# A nanobody against a PaaI family thioesterase

The target was a PaaI family thioesterase from Oceanicaulis, possibly a single domain of the protein. Its modelled site spanned several strands and adjoining loops, with hydrophobic side chains lying among charged ones.

Target sequence: MSLDIRLDAMRAELDGAVSRDTFWAKLKARIAILEEDRAVLDLAPAGSRCNLAGVVHGGESAAMLDQTCGLAANATAEGRWVTGKAELVYRAPVPGQTVIICEARVTHRTGRQARVEGTVRAVDDDTALVTARMTFIRLREQN

Starting binder, a 113-residue nanobody: DVQLQASGGGSVQAGGSLRLSCVASQNLSSNSVVGWYRQVPGSQRERVALILRDYIDYAGSVEGRFTISRDNAKNSIYLQMNNLKPEDSAVYYCRAGLDGTYWGQGTQVTVSS

Co-folded model of the target and the binder:
């Protein structure tokens, strides 16, 4: 399967998931960039992802990063890549009242593993508020 | 690269209006962030308004007086500024993009009392 066909299929699957009761729909995210080894999501403000202080819950930040890094890991011509390991650093509170940008890029890929780095930031601030170092594992293909 | 060309600044008396325009050298995707920022000497650049898809946000100091808009067919971003105040005097910058943020050249707005 060509990379372009793979990327189009990924976009179509997520577009179809928006109208269903899926995790993607609950995330209220949209694909801003999806290209080889790279994904960027934008996320509109949503109270449902915030704690009582109006800060994005740490679990929501983890979910954003897993989703975005997973898109980046799977943005390759072949293989289905799933989360194997995640290391997250919560550097500063993520504001809940602005657009959030979650970015992911594959930094190293073998035939079996992809290392992916991700960041969460506010839309108009380059400061990384949460960072991730993740390892994705290529699933074995069955006939 | 995207290049942005801002225009429409000038001098106006308090209570007046100006319309800023910013033309991009390339088609801007509907999922790009576009916005207007301003800066006075000695201060940090501050957000005035931005659009991302159907989300629009204004700084509290300009809400109700300024209107941001975009025309994707013309690759253009606008800022309609009404009921201008001396506090609005600044260099205004347009911004576009999500990855590799692109800035226009500033356009001076001066509001005299």
């Amino acid at each position: 399967m060509s990379l372009d066909i793979r990327l189009d299929a990924m976009r179509a699957e997520l577009d179809g998931a928006v109208s269903r009761d899926t995790f993607w729909a609950k995330l209220k995210a949209r694909i801003a960039i999806l290209e080889e080894d790279r994904a960027v999501l934008d996320l509109a403000p949503a109270g449902s992802r915030c704690n009582l202080a109006g800060v994005v819950h740490g679990g929501e930040s983890a979910a954003m990063l897993d989703q975005t890094c997973g898109l980046a890991a799977n943005a390759t011509a072949e293989g289905r890549w799933v989360t194997g390991k995640a290391e997250l650093v919560y550097r500063a509170p993520v504001p809940g009242q602005t657009v959030i940008i979650c970015e992911a890029r594959v930094t190293h890929r073998t035939g079996r593993q992809a290392r992916v780095e991700g960041t969460v930031r506010a839309v108009d601030d380059d400061t990384a508020l949460v960072t991730a170092r993740m390892t994705f594992i290529r699933l074995r293909e069955q006939n | 690269d995207v290049q942005l060309q801002a225009s429409g600044g000038g001098s106006v008396q308090a209570g007046g209006s100006l319309r800023l325009s910013c033309v991009a050298s390339q088609n801007l995707s509907s999922n790009s962030v576009v916005g207007w920022y301003r800066q006075v000497p000695g201060s940090q650049r501050e957000r005035v308004a931005l659009i991302l898809r159907d989300y629009i946000d204004y700084a509290g100091s300009v809400e109700g007086r300024f209107t941001i808009s975009r025309d994707n067919a013309k690759n253009s971003i606008y800022l309609q500024m009404n009921n201008l105040k001396p506090e609005d005097s600044a260099v205004y910058y347009c911004r576009a993009g999500l990855d590799g943020t692109y800035w226009g050249q500033g356009t001076q707005v001066t509001v005299s009392s």

Every structure, gain, loss and tie reported here was estimated computationally, not measured. Residues were numbered sequentially along each chain, not by an antibody scheme. Each mutant was built from and compared with the incumbent, the best design so far. The starting binder could not be placed reliably on the target.

## CDR2 and CDR3

Our model estimated that p.Leu50Val, in CDR2, diminished binding. Neither this mutant nor the starting design had a dependable pose, so contacts could not explain the cost of the shorter side chain. Leu50 stayed.

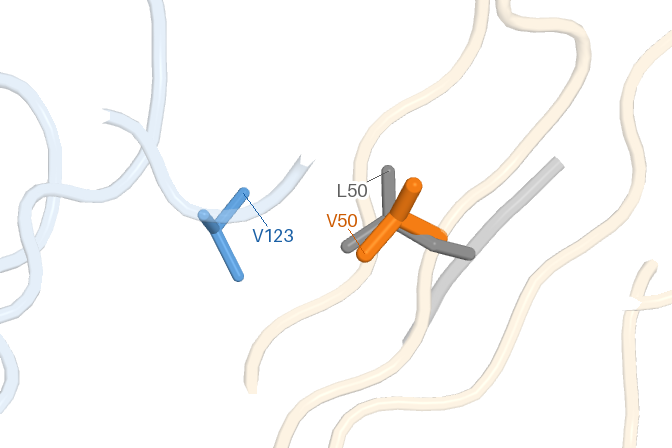
Replacement p.Leu50Val near target Val123, with the old side chain gray, the new one orange and the target blue. Only one of the repeated predictions is pictured each time, with dashes for its possible hydrogen bonds; the text follows the consensus of the predictions, so the two can differ.

Computed against the incumbent, p.Asp99Ser in CDR3 was positive for binding. The binder now took a defined pose, with Ser99 hydrogen-bonded to target Arg38 and Glu103. A neutral hydroxyl may have suited these oppositely charged neighbours, since aspartate could attract one but repel the other. This mutant became the incumbent.

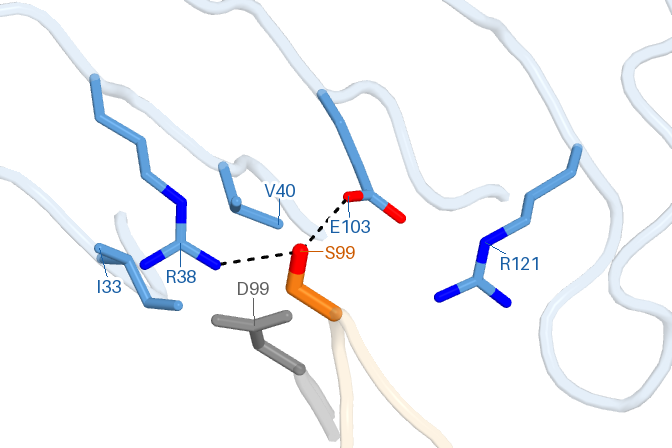
Replacement p.Asp99Ser with target Arg38, Glu103 and their neighbours.

## The strand surface

The binder bearing p.Asn31Asp, p.Leu52Pro and p.Leu98Tyr was predicted to engage the target far less tightly than the incumbent, and had no reliable pose. Previously, binder Asn31 had hydrogen-bonded to the backbone of target Ala32, binder Leu52 had rested on target Asp42 and Val99, and binder Leu98 on target Ala32, Val40 and Ile101. Proline may have distorted CDR2, but the replacements could not be judged separately. None was kept.

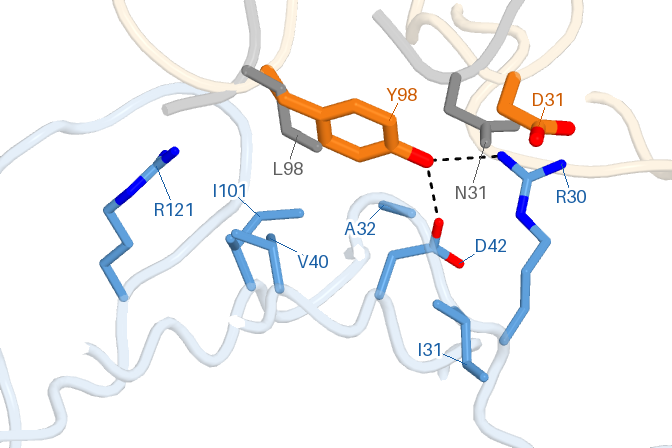
Replacements p.Leu98Tyr and p.Asn31Asp with target Ala32, Val40 and Ile101.

Predicted affinity after p.Leu50Glu, p.Arg53Phe and p.Leu98Phe stood far below that of the incumbent, again without a trustworthy pose. Binder Leu50 had touched target Asp124, and binder Arg53 had formed a salt bridge with target Asp42. Adding an acid near one aspartate, removing the other's partner and enlarging binder Leu98 could each have contributed. The incumbent held.

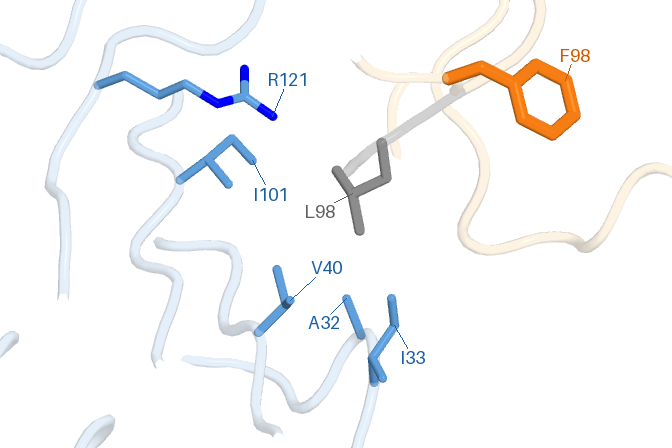
Replacement p.Leu98Phe laid onto the earlier pose, with target Ile33, Val40 and Ile101.

Our model estimated that p.Leu52Tyr boosted binding. Leucine had contacted target Asp42 and Val99. Tyrosine kept both, reached target Ile101 and Val123, and hydrogen-bonded to Asp42. A ring tipped with a hydroxyl plausibly suited this hydrophobic patch with an acid at its edge. Other contacts shifted: binder Tyr55 gained a hydrogen bond to target Thr98, binder Asp54 lost its salt bridge to target Arg30, and binder Asp57 came near the like charge of target Asp124. Tyr52 was carried forward.

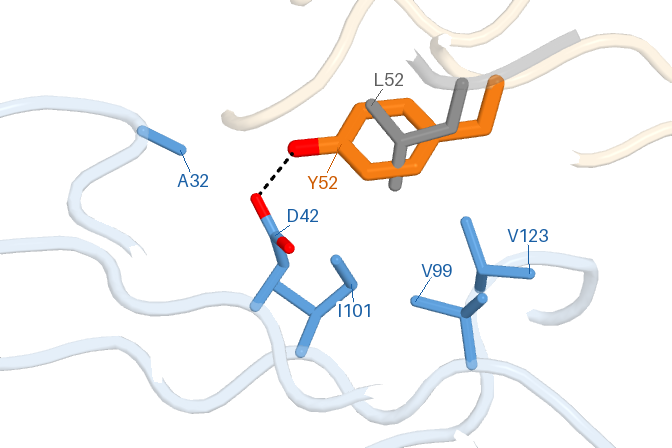
Replacement p.Leu52Tyr with target Asp42, Val99, Ile101 and Val123.

## CDR1 and the target loops

Computed together, p.Val33Ile, p.Tyr55Phe and p.Asp57Lys were positive for binding relative to the incumbent. Binder Ile33 settled against target Val123, which valine had only grazed. Binder Phe55 gave up the hydrogen bond to target Thr98 but lay against that residue, Val99 and Val123. Binder Lys57 turned the like-charge encounter with target Asp124 into a salt bridge, and framework Arg47 gained a hydrogen bond to that aspartate's backbone. Charge reversal was a plausible contributor, though never isolated. All three replacements were kept.

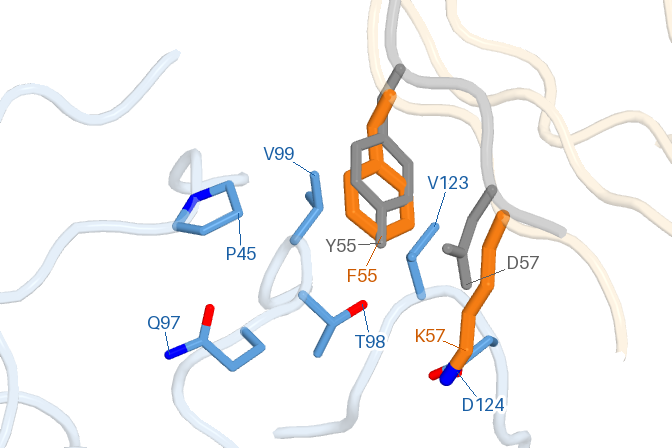
Replacements p.Tyr55Phe and p.Asp57Lys with target Thr98, Val99, Val123 and Asp124.

The binder bearing p.Asn31Val was expected to engage the target about as tightly as the incumbent. Valine still touched target Ala32 but lacked asparagine's hydrogen bond to its backbone, suggesting that this bond brought little net benefit. Asn31 remained.

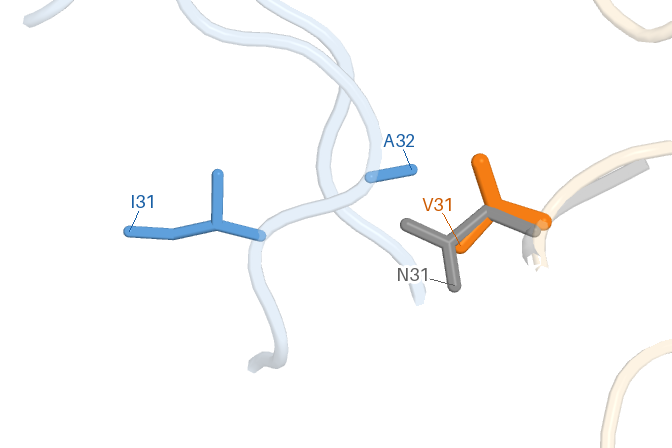
Replacement p.Asn31Val beside target Ile31 and Ala32.

## CDR3 against the strands

Modelled affinity after p.Leu98Phe, p.Ser99Asp and p.Gly100Thr stood roughly level with that of the incumbent. Binder Phe98 added contact with target Val40 but lost the backbone hydrogen bond to target Arg121. Binder Asp99 traded serine's hydrogen bonds for a salt bridge to target Arg38, while position 100 made no lasting contact before or after. The salt bridge from binder Arg95 to target Asp126 disappeared. Gains and losses may have cancelled, and the incumbent stayed.

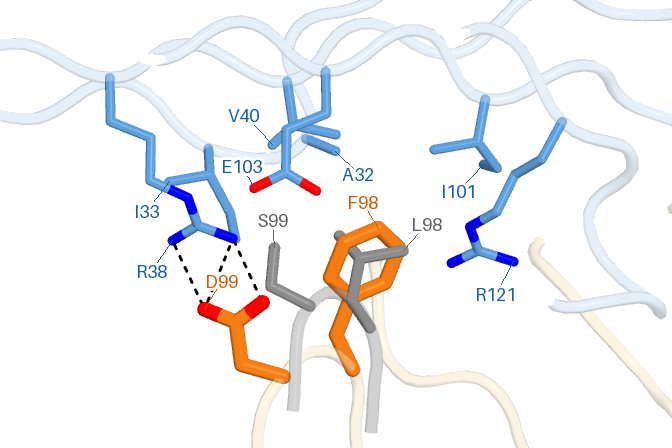
Replacements p.Leu98Phe and p.Ser99Asp with target Arg38, Val40, Glu103 and Arg121.

Our model estimated that p.Leu98Phe alone diminished binding. The ring kept leucine's contacts with target Ile33 and Ile101 and added Ala32 and Val40, yet binder Arg53 no longer packed against target Asp42. The extra bulk may have shifted the binder, a cost apparently offset or avoided in the preceding mutant. Leu98 was retained.

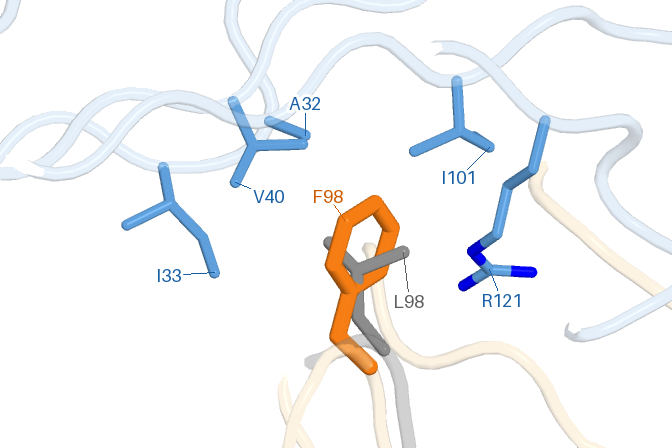
Replacement p.Leu98Phe with target Ala32, Ile33, Val40 and Ile101.

Computed against the incumbent, p.Leu98Asp was strongly negative for binding. Aspartate formed a salt bridge with target Arg38 but lost leucine's contact with target Ile101 and the backbone bond to target Arg121. Binder Ser99 also let go of target Glu103. The ion pair apparently could not repay the cost of putting a charge on a hydrophobic surface, and the mutant was dropped.

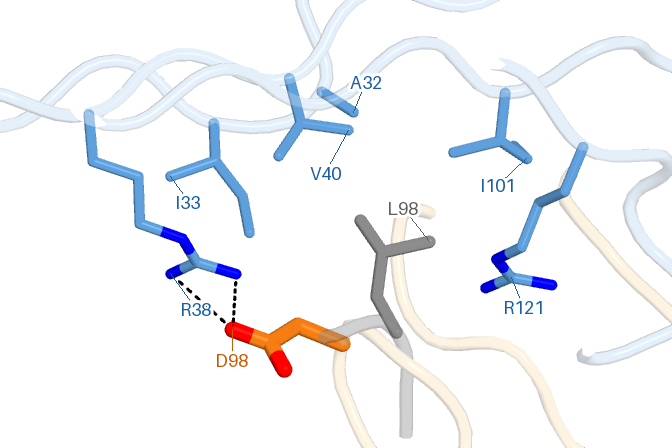
Replacement p.Leu98Asp with target Ile33, Arg38, Ile101 and Arg121.

## CDR2 and the surrounding interface

The binder bearing p.Ile33Val, p.Phe55Tyr and p.Ser99Asp was predicted to engage the target less tightly than the incumbent. Binder Val33 still met target Val123, and binder Tyr55 regained its hydrogen bond to target Thr98. Binder Asp99 paired with target Arg38 but sat near target Glu35, while binder Leu98 lost its hold on target Ile33 and Arg121. Disturbance of CDR3 was one possible cause, although no single reversion could be blamed. None was adopted.

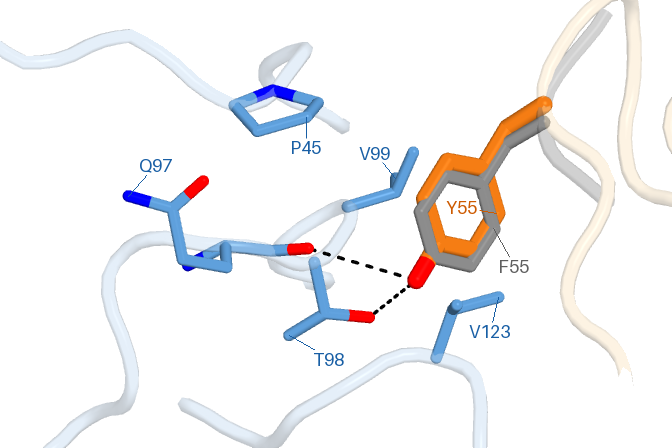
Replacement p.Phe55Tyr with target Pro45, Thr98, Val99 and Val123.

Predicted affinity after p.Leu50Tyr stood below that of the incumbent. Tyrosine preserved leucine's contacts with target Val123 and Asp124 and hydrogen-bonded to target Thr98. New contacts also appeared nearby, but binder Arg47 lost its bond to the target backbone, binder Tyr52 left target Ile101, and binder Phe55 left target Thr98. Accommodating the ring seemed to displace useful neighbours, and Leu50 stayed.

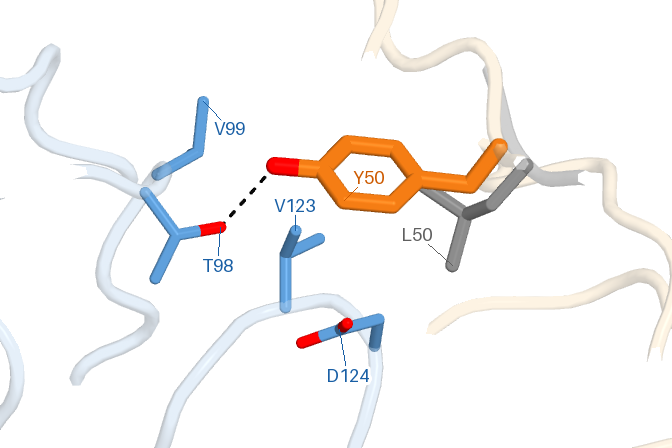
Replacement p.Leu50Tyr with target Thr98, Val99, Val123 and Asp124.

Our model estimated that p.Tyr52Lys greatly diminished binding, and the mutant could not be placed with confidence. Lysine might in principle have paired with target Asp42, but its flexible, charged chain was probably a poor substitute for a ring covering target Val99, Ile101 and Val123. Tyr52 was kept.

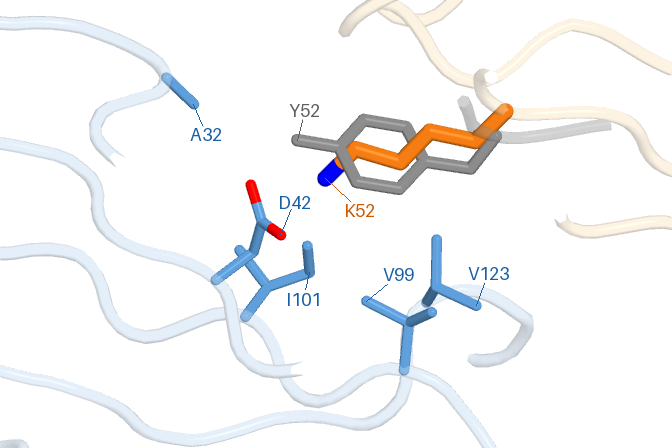
Replacement p.Tyr52Lys laid onto the earlier pose, with target Asp42, Val99, Ile101 and Val123.

The computed outcome for p.Leu50Pro against the incumbent was strongly negative for binding. Proline still touched target Asp124 but no longer reached Val123. That aspartate also lost its salt bridge with binder Lys57 and its backbone bond with binder Arg47. Proline restricts the backbone and lacks an amide hydrogen, so it may have deformed this part of the binder. It was not retained.

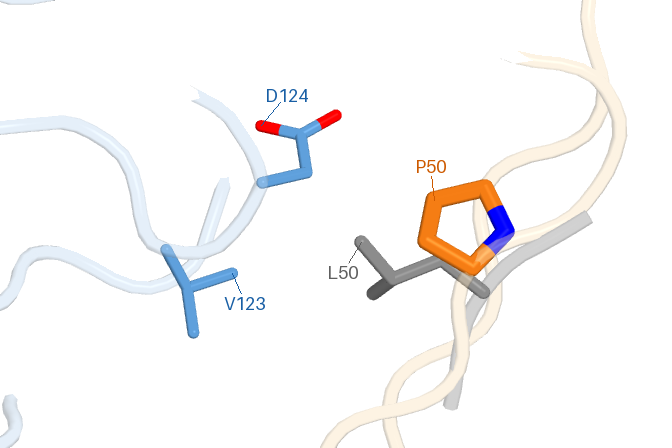
Replacement p.Leu50Pro beside target Val123 and Asp124.

## Around target Asp42 and Ile101

The binder bearing p.Arg53Lys was modelled as engaging the target about as tightly as the incumbent. Lysine kept the salt bridge to target Asp42 and stayed near the like charge of target Arg30, but lost arginine's packing and its hydrogen bond to the backbone of target Ile31. Positive charge therefore seemed to matter more than shape here. Arg53 remained.

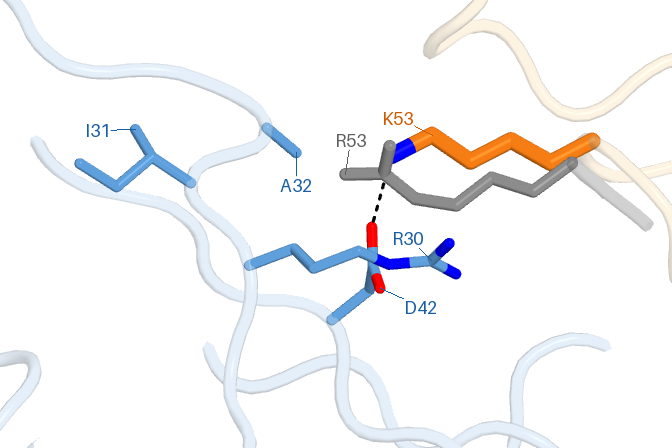
Replacement p.Arg53Lys with target Arg30, Ile31 and Asp42.

Expected affinity after p.Leu98Tyr stood below that of the incumbent. Like phenylalanine alone, tyrosine added contacts with target Ala32 and Val40 while binder Arg53 lost its packing against target Asp42. The backbone bond to target Arg121 went too. Again, a larger side chain appeared to fit less well despite touching more, and Leu98 stayed.

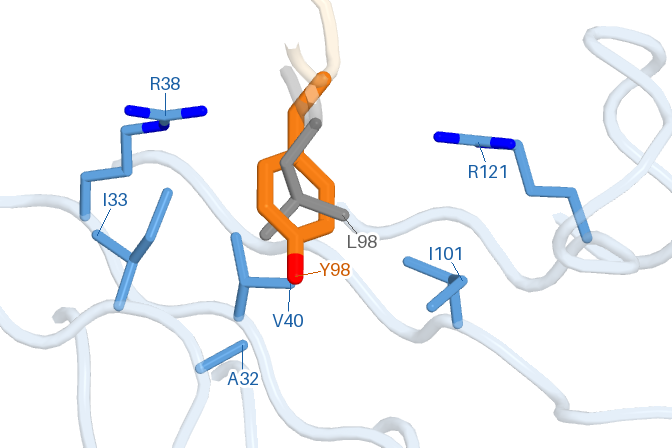
Replacement p.Leu98Tyr with target Ala32, Val40, Ile101 and Arg121.

Our model estimated that p.Tyr52Leu sharply diminished binding. Leucine still touched target Asp42 and Val123, but lost the hydrogen bond to Asp42 and the contacts with target Val99 and Ile101. Binder Ile33 picked up contact with Ile101, evidently without compensating. The reversion agreed with the earlier gain from tyrosine and was discarded.

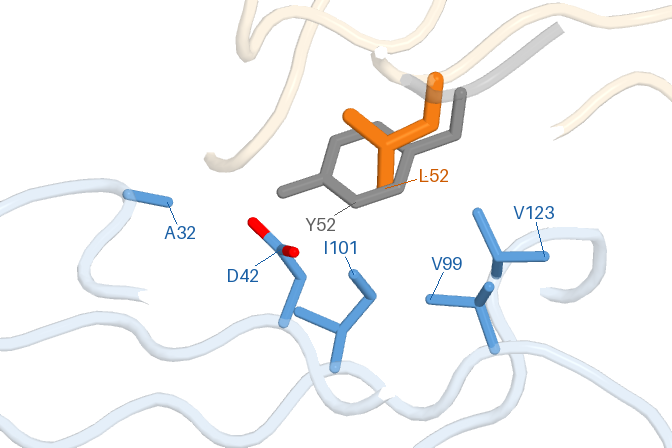
Replacement p.Tyr52Leu with target Asp42, Val99, Ile101 and Val123.

## The whole interface

The best design carried p.Val33Ile, p.Leu52Tyr, p.Tyr55Phe, p.Asp57Lys and p.Asp99Ser. It was predicted to bind far better than the start, with moderate confidence in its modelled interface.

Final sequence: DVQLQASGGGSVQAGGSLRLSCVASQNLSSNSIVGWYRQVPGSQRERVALIYRDFIKYAGSVEGRFTISRDNAKNSIYLQMNNLKPEDSAVYYCRAGLSGTYWGQGTQVTVSS

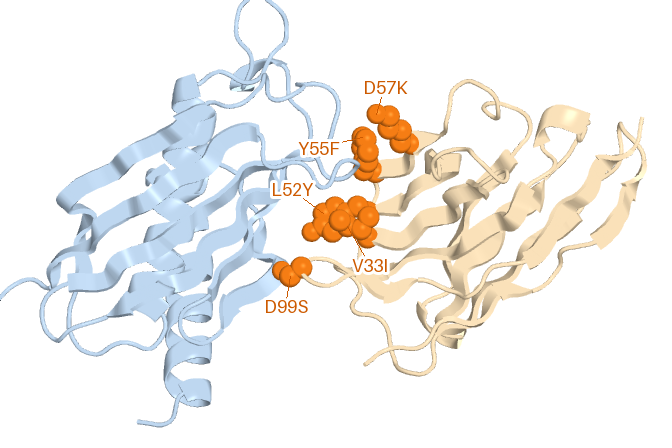
The final complex, with the target pale blue, the binder pale orange and side chains differing from the start as orange spheres.

The predictions favored a binder that covered the target's hydrophobic patch at Val99, Ile101 and Val123 and partnered the surrounding charges. The clearest preference was for tyrosine at binder position 52, spanning that patch while hydrogen-bonding to target Asp42. Leucine was favored at binder positions 50 and 98, and serine at 99, although aspartate there was tolerated in one combination. Either arginine or lysine served at position 53. Binder Ile33, Phe55 and Lys57 were favored as a group, supplying hydrophobic contact and a positive charge opposite target Asp124, while binder position 31 accepted asparagine or valine.

The predictions argued against valine, tyrosine or proline at binder position 50, leucine or lysine at 52, and aspartate or an aromatic replacement on its own at 98. They generally favored preserving the fit of neighbouring residues over adding a contact at their expense.